# Shaping a minibinder against a DUF5872 domain-containing protein

This site posed the problem of covering greasy side chains that lie among charged and polar ones. On the target, a DUF5872 domain-containing protein from a viral metagenome, aromatic and aliphatic residues sit beside arginines on a helical surface, next to a lysine-bearing loop near the N terminus. A partner would have to bury the nonpolar parts without stranding polar groups away from water.

Target sequence: MPSRHTRKNTPWKGWNKQVPGTHQKTLMLKRCGKKCFLGSNKSFPICKKNTCTVSKKGVYAAYVRSRQYSSKGRKYKTIASKSRKMLLKM

Starting design, a 67-residue minibinder: MKSLKELLAELEDSPPGSPENNRAAIQLFILVVDGAGDKRRVMRKFRRFIRKNPKARQIYEALKALQ

The two are predicted to dock like this:
Amino acid sequence: MPSRHTRKNTPWKGWNKQVPGTHQKTLMLKRCGKKCFLGSNKSFPICKKNTCTVSKKGVYAAYVRSRQYSSKGRKYKTIASKSRKMLLKM
Amino acid sequence: MKSLKELLAELEDSPPGSPENNRAAIQLFILVVDGAGDKRRVMRKFRRFIRKNPKARQIYEALKALQ
Repeated sequence: MPSRHTRKNTPWKGWNKQVPGTHQKTLMLKRCGKKCFLGSNKSFPICKKNTCTVSKKGVYAAYVRSRQYSSKGRKYKTIASKSRKMLLKM
Repeated sequence: MKSLKELLAELEDSPPGSPENNRAAIQLFILVVDGAGDKRRVMRKFRRFIRKNPKARQIYEALKALQ
């Protein structure tokens, strides 16, 4: 069966290649600010790596992941609500 | 917010990859996730668009991923 990162034909297809790594997240928080992260501690990144550009695929991925985790804490419900609002505006 | 019927029509009538098509797909996904009735019935409606509309397939796969 295909691996999780090769799920085909999802709205966030290709986001795994654009998501920032650990060092990039630190630089992006410093340069772009909190707009690129929907969670605390550089979690739930939504900007393409090495940019301050919010990615629709990134916001979509954040929405799905936060919805999957919503039973694990209120912060995930808050992130899901924010992601939902952003998607509806894009 | 547009209805399920309106969003499905926009998905079918708009060019694949167009801004209109992409917006309709996102709105449709969110409508269904927000609990627009029986998921089985909605998934059945998606089946008639899957072959003709890549966004319908995308939304179907996204809904499956959410369980």

Every structure and binding outcome here was computed, and none was measured.

In the starting model, binder helix 2 laid I26, F29, I30 and V33 across the target's helices, while its D34 formed a salt bridge with target R84. Binder helix 4 ran along the target's loop at N9, T10, P11 and W12. Each round altered the best design so far, called the reference, and was compared with it.

## Helix 4 and the target's loop

Round 1 tested V33E/P54Y/A62Y in silico, and it looked like a downgrade. In the reference, V33 packed against target Y63, A62 sat against target P11 and W12, and P54 made no lasting contact. The variant had no reliable placement on the target. A charge beside an aromatic ring or a bulky tyrosine in an alanine's space could each explain this, but the effects could not be separated.

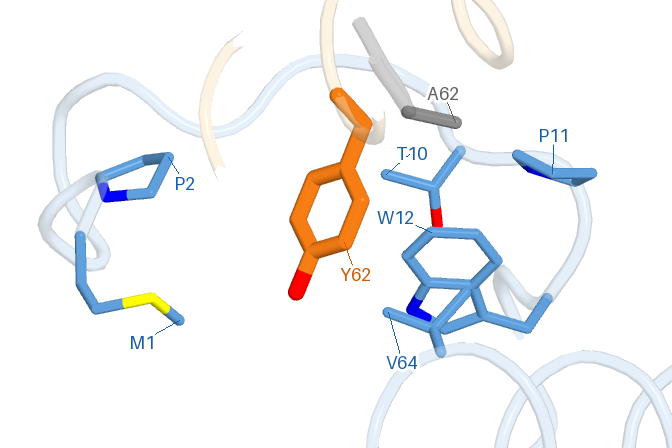
A62Y beside target P11 and W12, with the old side chain gray, the new one orange and target residues blue, as in all the close-ups. The close-ups each come from a single predicted structure, whose polar contacts are dashed; the text goes by what most predictions agree on, which may be fewer bonds.

As far as predicted binding went, I59W in round 2 was detrimental. I59 had only grazed target P11 and Y60, and with tryptophan there the model found no convincing arrangement. The larger ring may have crowded the interface or the binder's own helices.

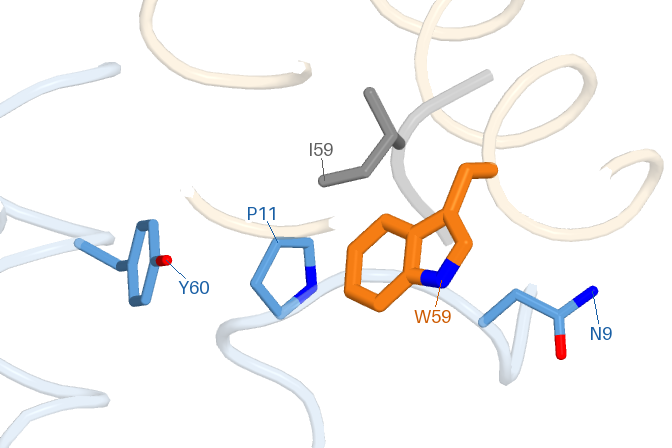
I59W near target N9, P11 and Y60.

With R57L/A62N in round 3, predicted engagement faded, and the starting design remained the reference. R57 had no regular partner on the target, whereas A62 lay against its P11 and W12. The variant could not be placed with confidence. Both replacements for A62 were larger and more polar, suggesting a snug nonpolar spot, although neither was tested alone.

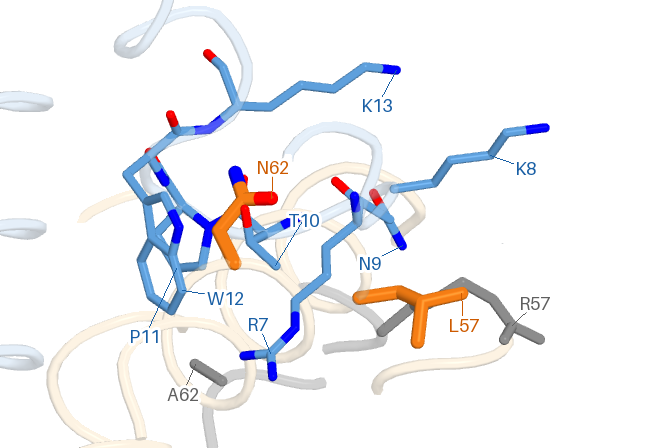
R57L/A62N, laid onto the earlier design's pose, near the target loop from R7 to K13.

## Behind the binding face

The substitution in round 4 was F46L, and the modelled hold on the target became far tighter. Neither phenylalanine nor leucine at this helix 3 position made steady contact with the target, and binder Q58 even lost its hydrogen bond to the backbone of target T10. The contacts did not explain the gain. Perhaps leucine let the binder's helices settle together better. F46L was carried forward.

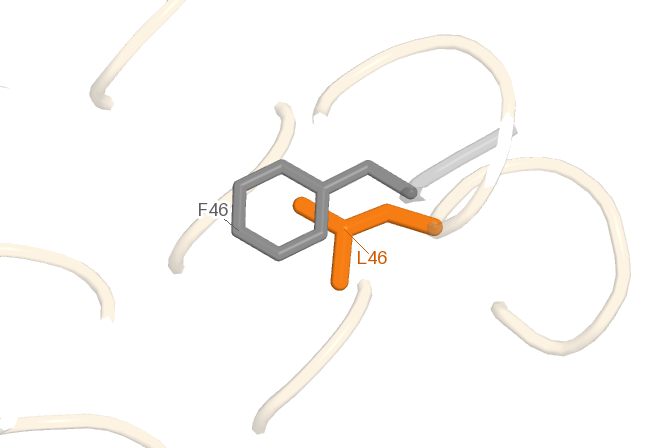
F46L, with no target residue close enough to be drawn.

With L4Y in place for round 5, the binder was predicted to bind much more loosely. This helix 1 position had no persistent target contact before or after, so the interface again offered no explanation. A bulkier ring with a polar hydroxyl may have disturbed the binder's own packing.

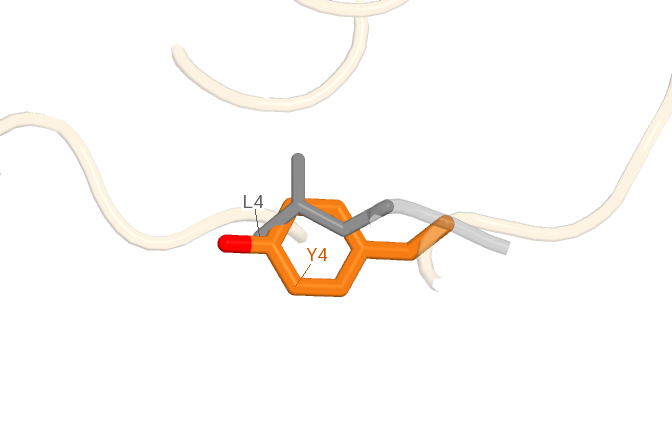
L4Y, with the old binder laid onto the new pose and no target residue near enough to show.

## The rim of the interface

Swapped into the reference in round 6, N22R/E61D boosted predicted binding. N22 had brushed target K56 and M90, while R22 kept no steady contact. E61 had only skimmed target K8, N9 and T10, but D61 formed a hydrogen bond to the N9 backbone. Binder L66 also gained packing against target W12.

Aspartate is one methylene shorter than glutamate and may have held its carboxylate at a better distance from the loop backbone. Neither substitution was isolated, however, and both entered the reference.

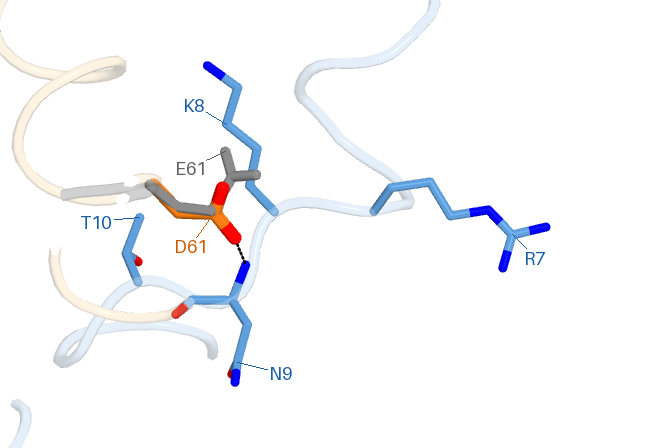
E61D beside target R7, K8, N9 and T10.

Round 7 checked A65Y in silico, and it looked like a wash. A65 had lightly touched target R4, K8, T10 and W12. Tyrosine packed against target W12 and V64, but binder F29 and L66 both lost their packing on W12. The new ring apparently traded one set of contacts for another, and the reference kept its alanine.

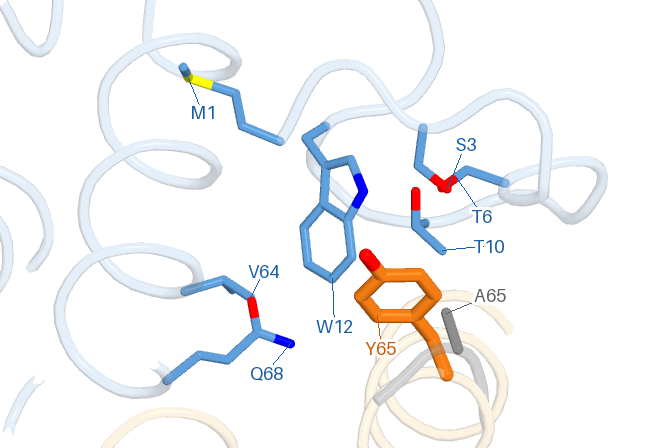
A65Y near target W12, V64 and Q68.

For predicted binding, Q27E/K39P/F49I in round 8 was strongly beneficial. Position 27 just grazed target L88 before and after, and positions 39 and 49 in helix 3 had no steady contact in either form. The differences appeared elsewhere on helix 2. I26 gained packing on target L88 and M90, and F29 gained target P11 while giving up Y63. The backbone hydrogen bonds from binder I30 to target Y63 and from binder V33 to target R67 disappeared.

The substitutions may have reseated helix 2 indirectly, and the added acid might have suited this basic target. None could be credited alone, and all three were carried forward.

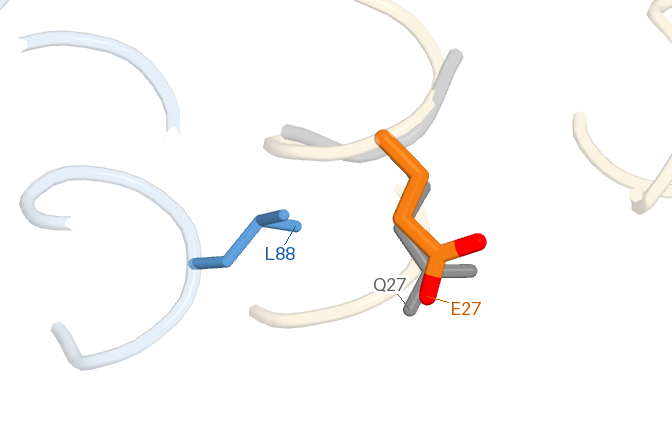
Q27E near target L88.

## The center of helix 2 and its helix 4 neighbors

With I30N in round 9, modelled engagement fell sharply. I30 had nestled among target Y63, R84, L87 and L88, and the asparagine variant had no dependable pose. Asparagine is not much smaller, but its amide needs hydrogen-bond partners. A patch made of leucines, an aromatic ring and an arginine's hydrocarbon stem probably offered too few.

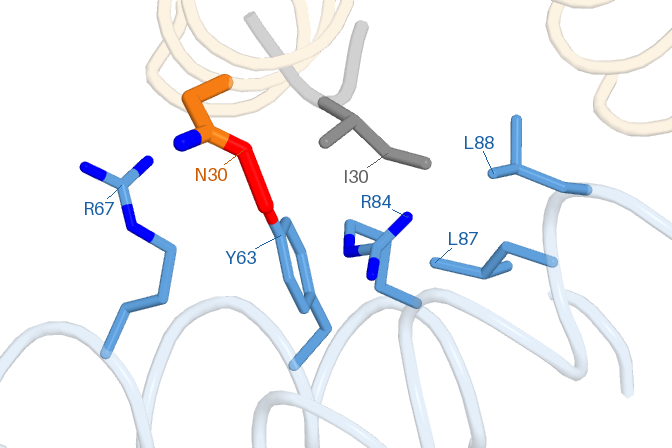
I30N among target Y63, R84, L87 and L88.

Round 10 introduced I30A/Q58E, and the predicted hold was far looser. A30 retained only target Y63 from the isoleucine's partners. Q58 had packed on target N9 and P11, whereas E58, in a shifted pose, formed a salt bridge with target K56 and both packed against and hydrogen-bonded to target Y60.

Binder K55 now lay near the like-charged target K56. Binder I26 lost target M90, and F29 lost target P11 and L87, although F29 and L66 picked up target Y63 and V64, respectively. The new salt bridge evidently did not make up for the wider rearrangement.

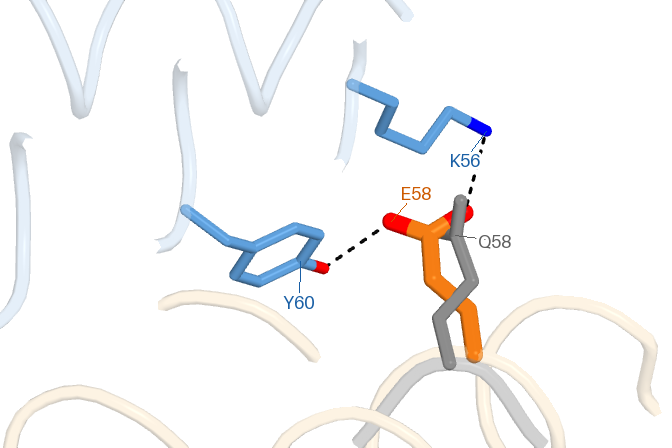
Q58E with target K56 and Y60, the old binder laid onto the new pose.

Once A65H/L66Q was introduced in round 11, the binder was expected to bind far more loosely. H65 packed against target W12, which alanine had merely brushed. Q66 made only glancing contacts, with target W12 as well as the V64 and Q68 that leucine had skimmed. Binder F29 gained target Y63, and I26 lost target M90. Since tyrosine had been tolerated at 65, bulk alone seemed an unlikely cause. Losing the nonpolar leucine may have mattered, though histidine could also have contributed.

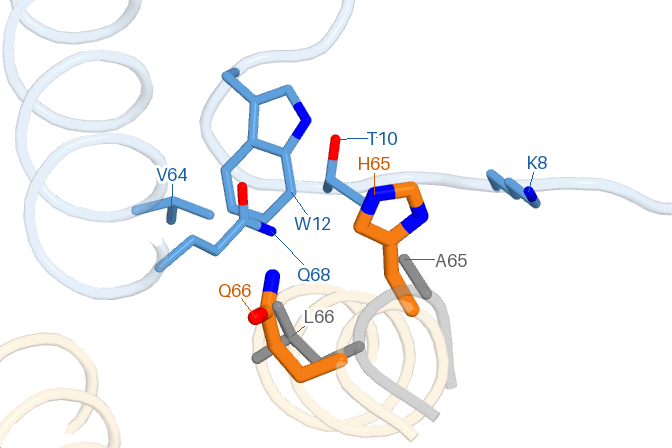
A65H/L66Q near target W12, V64 and Q68.

In round 12, G17L/D61E severely impaired predicted binding. G17 lay in a binder loop with no regular target contact, while D61 packed along target K8, N9 and T10 and hydrogen-bonded to the N9 backbone. No trustworthy pose emerged. Earlier designs had docked with E61, so the reversion was an incomplete explanation. Glycine can adopt backbone angles that leucine cannot, and the binder's loop may have needed them.

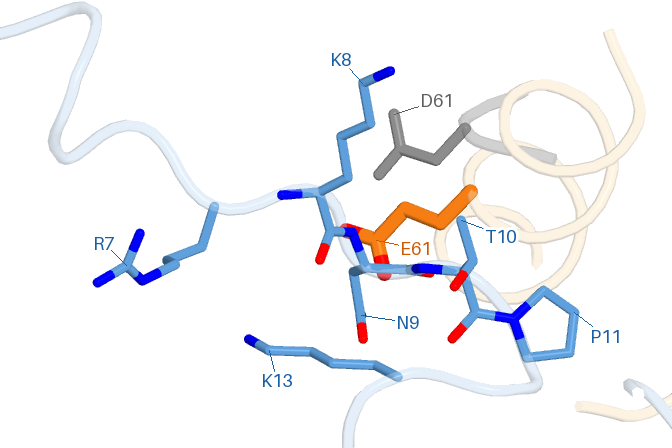
D61E, laid onto the earlier design's pose, beside target K8, N9 and T10.

Round 13 examined F29M/D61L in silico, and it looked like a major downgrade. F29 had spanned the target's loop and helices, touching P11, W12, Y60, V64 and L87. The variant's position on the target was uncertain. Flexible methionine lacks the broad, rigid face of that ring, and leucine's side chain could not reproduce the hydrogen bond from D61 to target N9. Either loss could have been responsible.

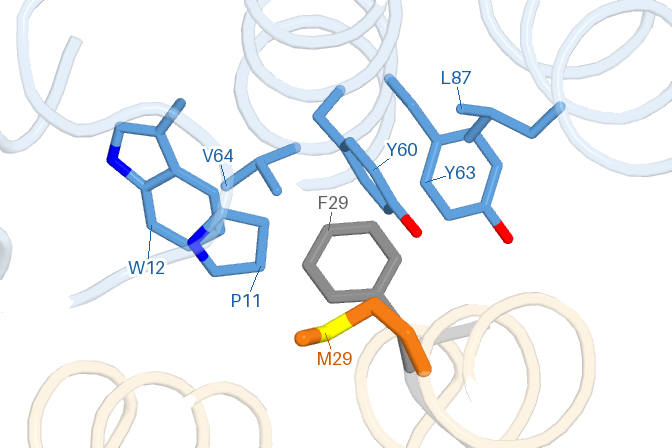
F29M among target P11, W12, Y60, V64 and L87.

## The polar border and the nonpolar patch

In terms of computed binding, R23A/D34E/Q58D in round 14 was highly detrimental. R23 had only grazed target L88. In the reference, D34 hydrogen-bonded to target Y63 and formed a salt bridge with target R67, and Q58 rested on target N9 and P11. The variant found no convincing pose. Glutamate kept the charge at 34 but changed its reach, while aspartate shortened and charged position 58. Either might have spoiled the fit, and a role for R23A was not excluded.

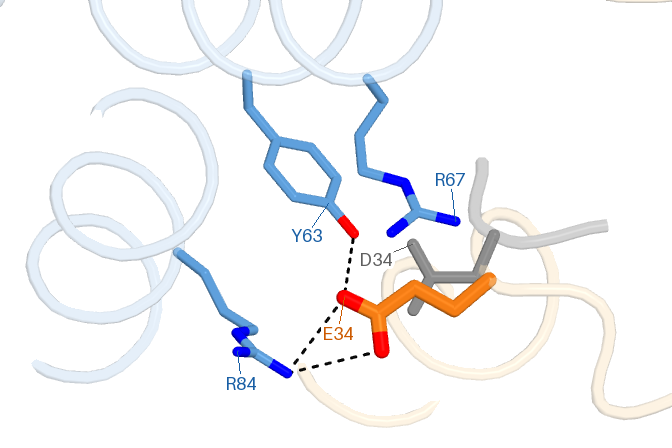
D34E near target Y63, R67 and R84.

With I30F/D34Y in round 15, predicted engagement dropped steeply. F30 touched the same target residues as isoleucine had. Y34 packed on target V64, R67 and Q68, with a backbone hydrogen bond to R67 and another hydrogen bond to Q68, but the aspartate's salt bridge and its bond to Y63 were gone.

Binder L66 gained target W12 and V64. Meanwhile F29 exchanged target V64 and L87 for Y63, and I26 lost target M90. The two added rings may have pushed helix 2 out of its closest fit.

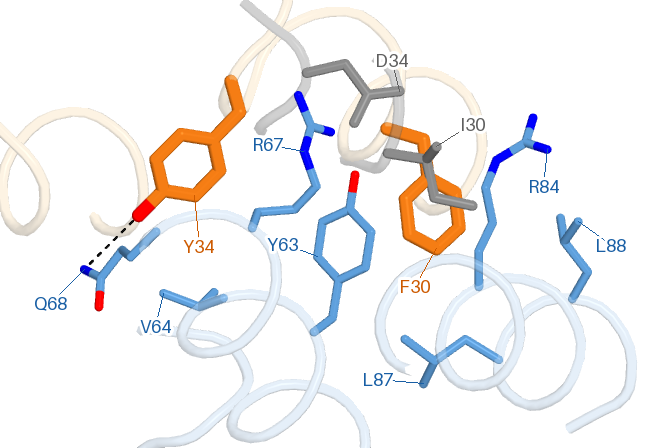
I30F/D34Y among target Y63, R67, Q68, R84 and L87.

Round 16 made the single substitution Q58I, and the modelled hold became much looser. Glutamine had packed on target N9 and P11, whereas isoleucine packed on T10 and P11. Binder A62 gained target P11 and V33 regained its backbone hydrogen bond to target R67. However, F29 moved from target P11 to Y63, and I26 lost target L88 and M90. This largely undid the rearrangement of round 8, suggesting that the long, neutral glutamine helped set how the whole binder sat.

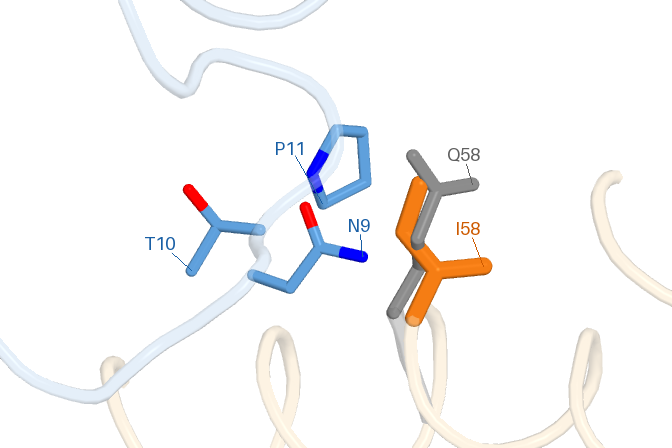
Q58I beside target N9, T10 and P11.

Carrying I26E/F29D in round 17, the binder was predicted to bind far more weakly. I26 had covered target L87, L88 and M90, next to the broad patch under F29, and the variant could not be reliably docked. Although the target is rich in basic residues, these positions faced mostly nonpolar ones, where carboxylates would probably shed water with little compensation.

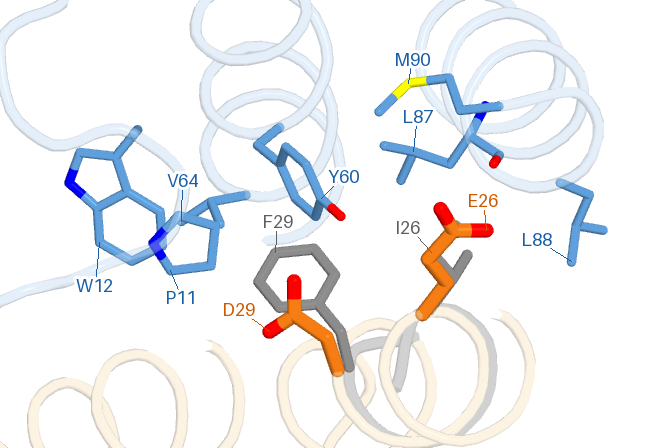
I26E/F29D, laid onto the earlier design's pose, near target P11, W12, Y60, L87, L88 and M90.

Placed in the reference in round 18, I30L/D61L greatly impaired predicted binding, and no credible pose was found. Leucine at 30 kept the size and greasiness of isoleucine but moved its branch point, possibly fitting less well among target Y63, R84, L87 and L88. D61L again removed the carboxylate beside target N9, so the result could not show whether I30L alone was tolerable.

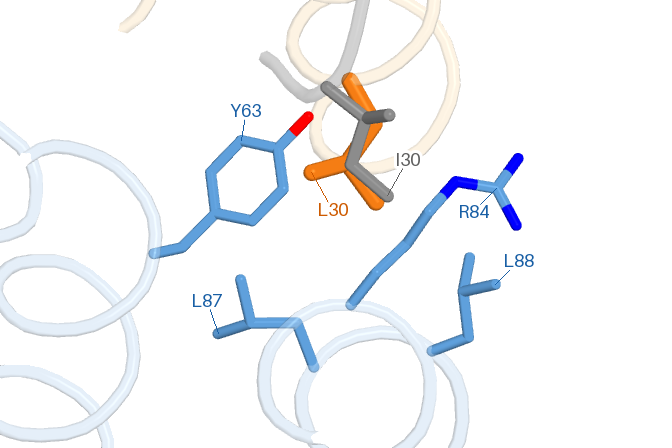
I30L among target Y63, R84, L87 and L88.

## The whole interface

The best design was the reference established in round 8, carrying N22R/Q27E/K39P/F46L/F49I/E61D. Its predicted binding was far better than that of the start, and its interface was modelled with confidence.

Final sequence: MKSLKELLAELEDSPPGSPENRRAAIELFILVVDGAGDPRRVMRKLRRIIRKNPKARQIYDALKALQ

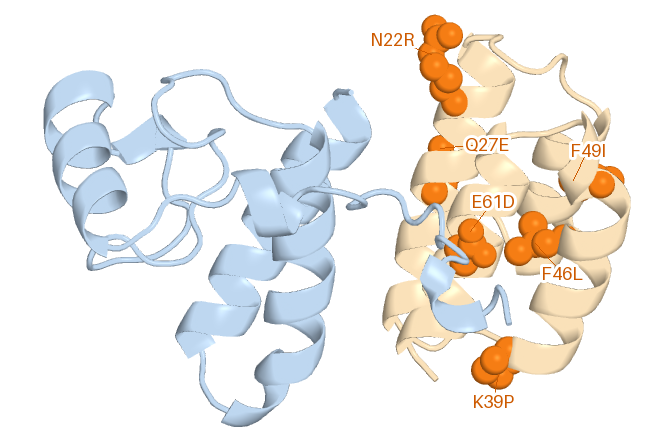
The final complex, with the target pale blue, the binder pale orange and side chains that differ from the start as orange spheres.

The predictions favored a nonpolar ridge on binder helix 2. Its I26 covered target L87, L88 and M90, the aromatic F29 bridged the target's loop and helices, I30 fitted between target Y63 and the leucines, and V33 lay on target Y63, V64 and R67. Beside this ridge, a short acid at 34 paired with target R67 and Y63.

On helix 4, the models favored neutral glutamine at 58 against target N9 and P11, aspartate at 61 within reach of the N9 backbone, and small alanine at 62 against target W12, with binder K64 resting on target K8. Many of these preferences rested on combined substitutions, and the clearest isolated evidence was for I30 and Q58.

The predictions argued against polar or charged groups on the ridge, extra bulk at binder positions 4, 59 and 62, and new contacts gained at the expense of existing packing. They also rewarded attention to residues that had no steady target contact, where leucine in place of phenylalanine at 46 was enough for a large computed gain.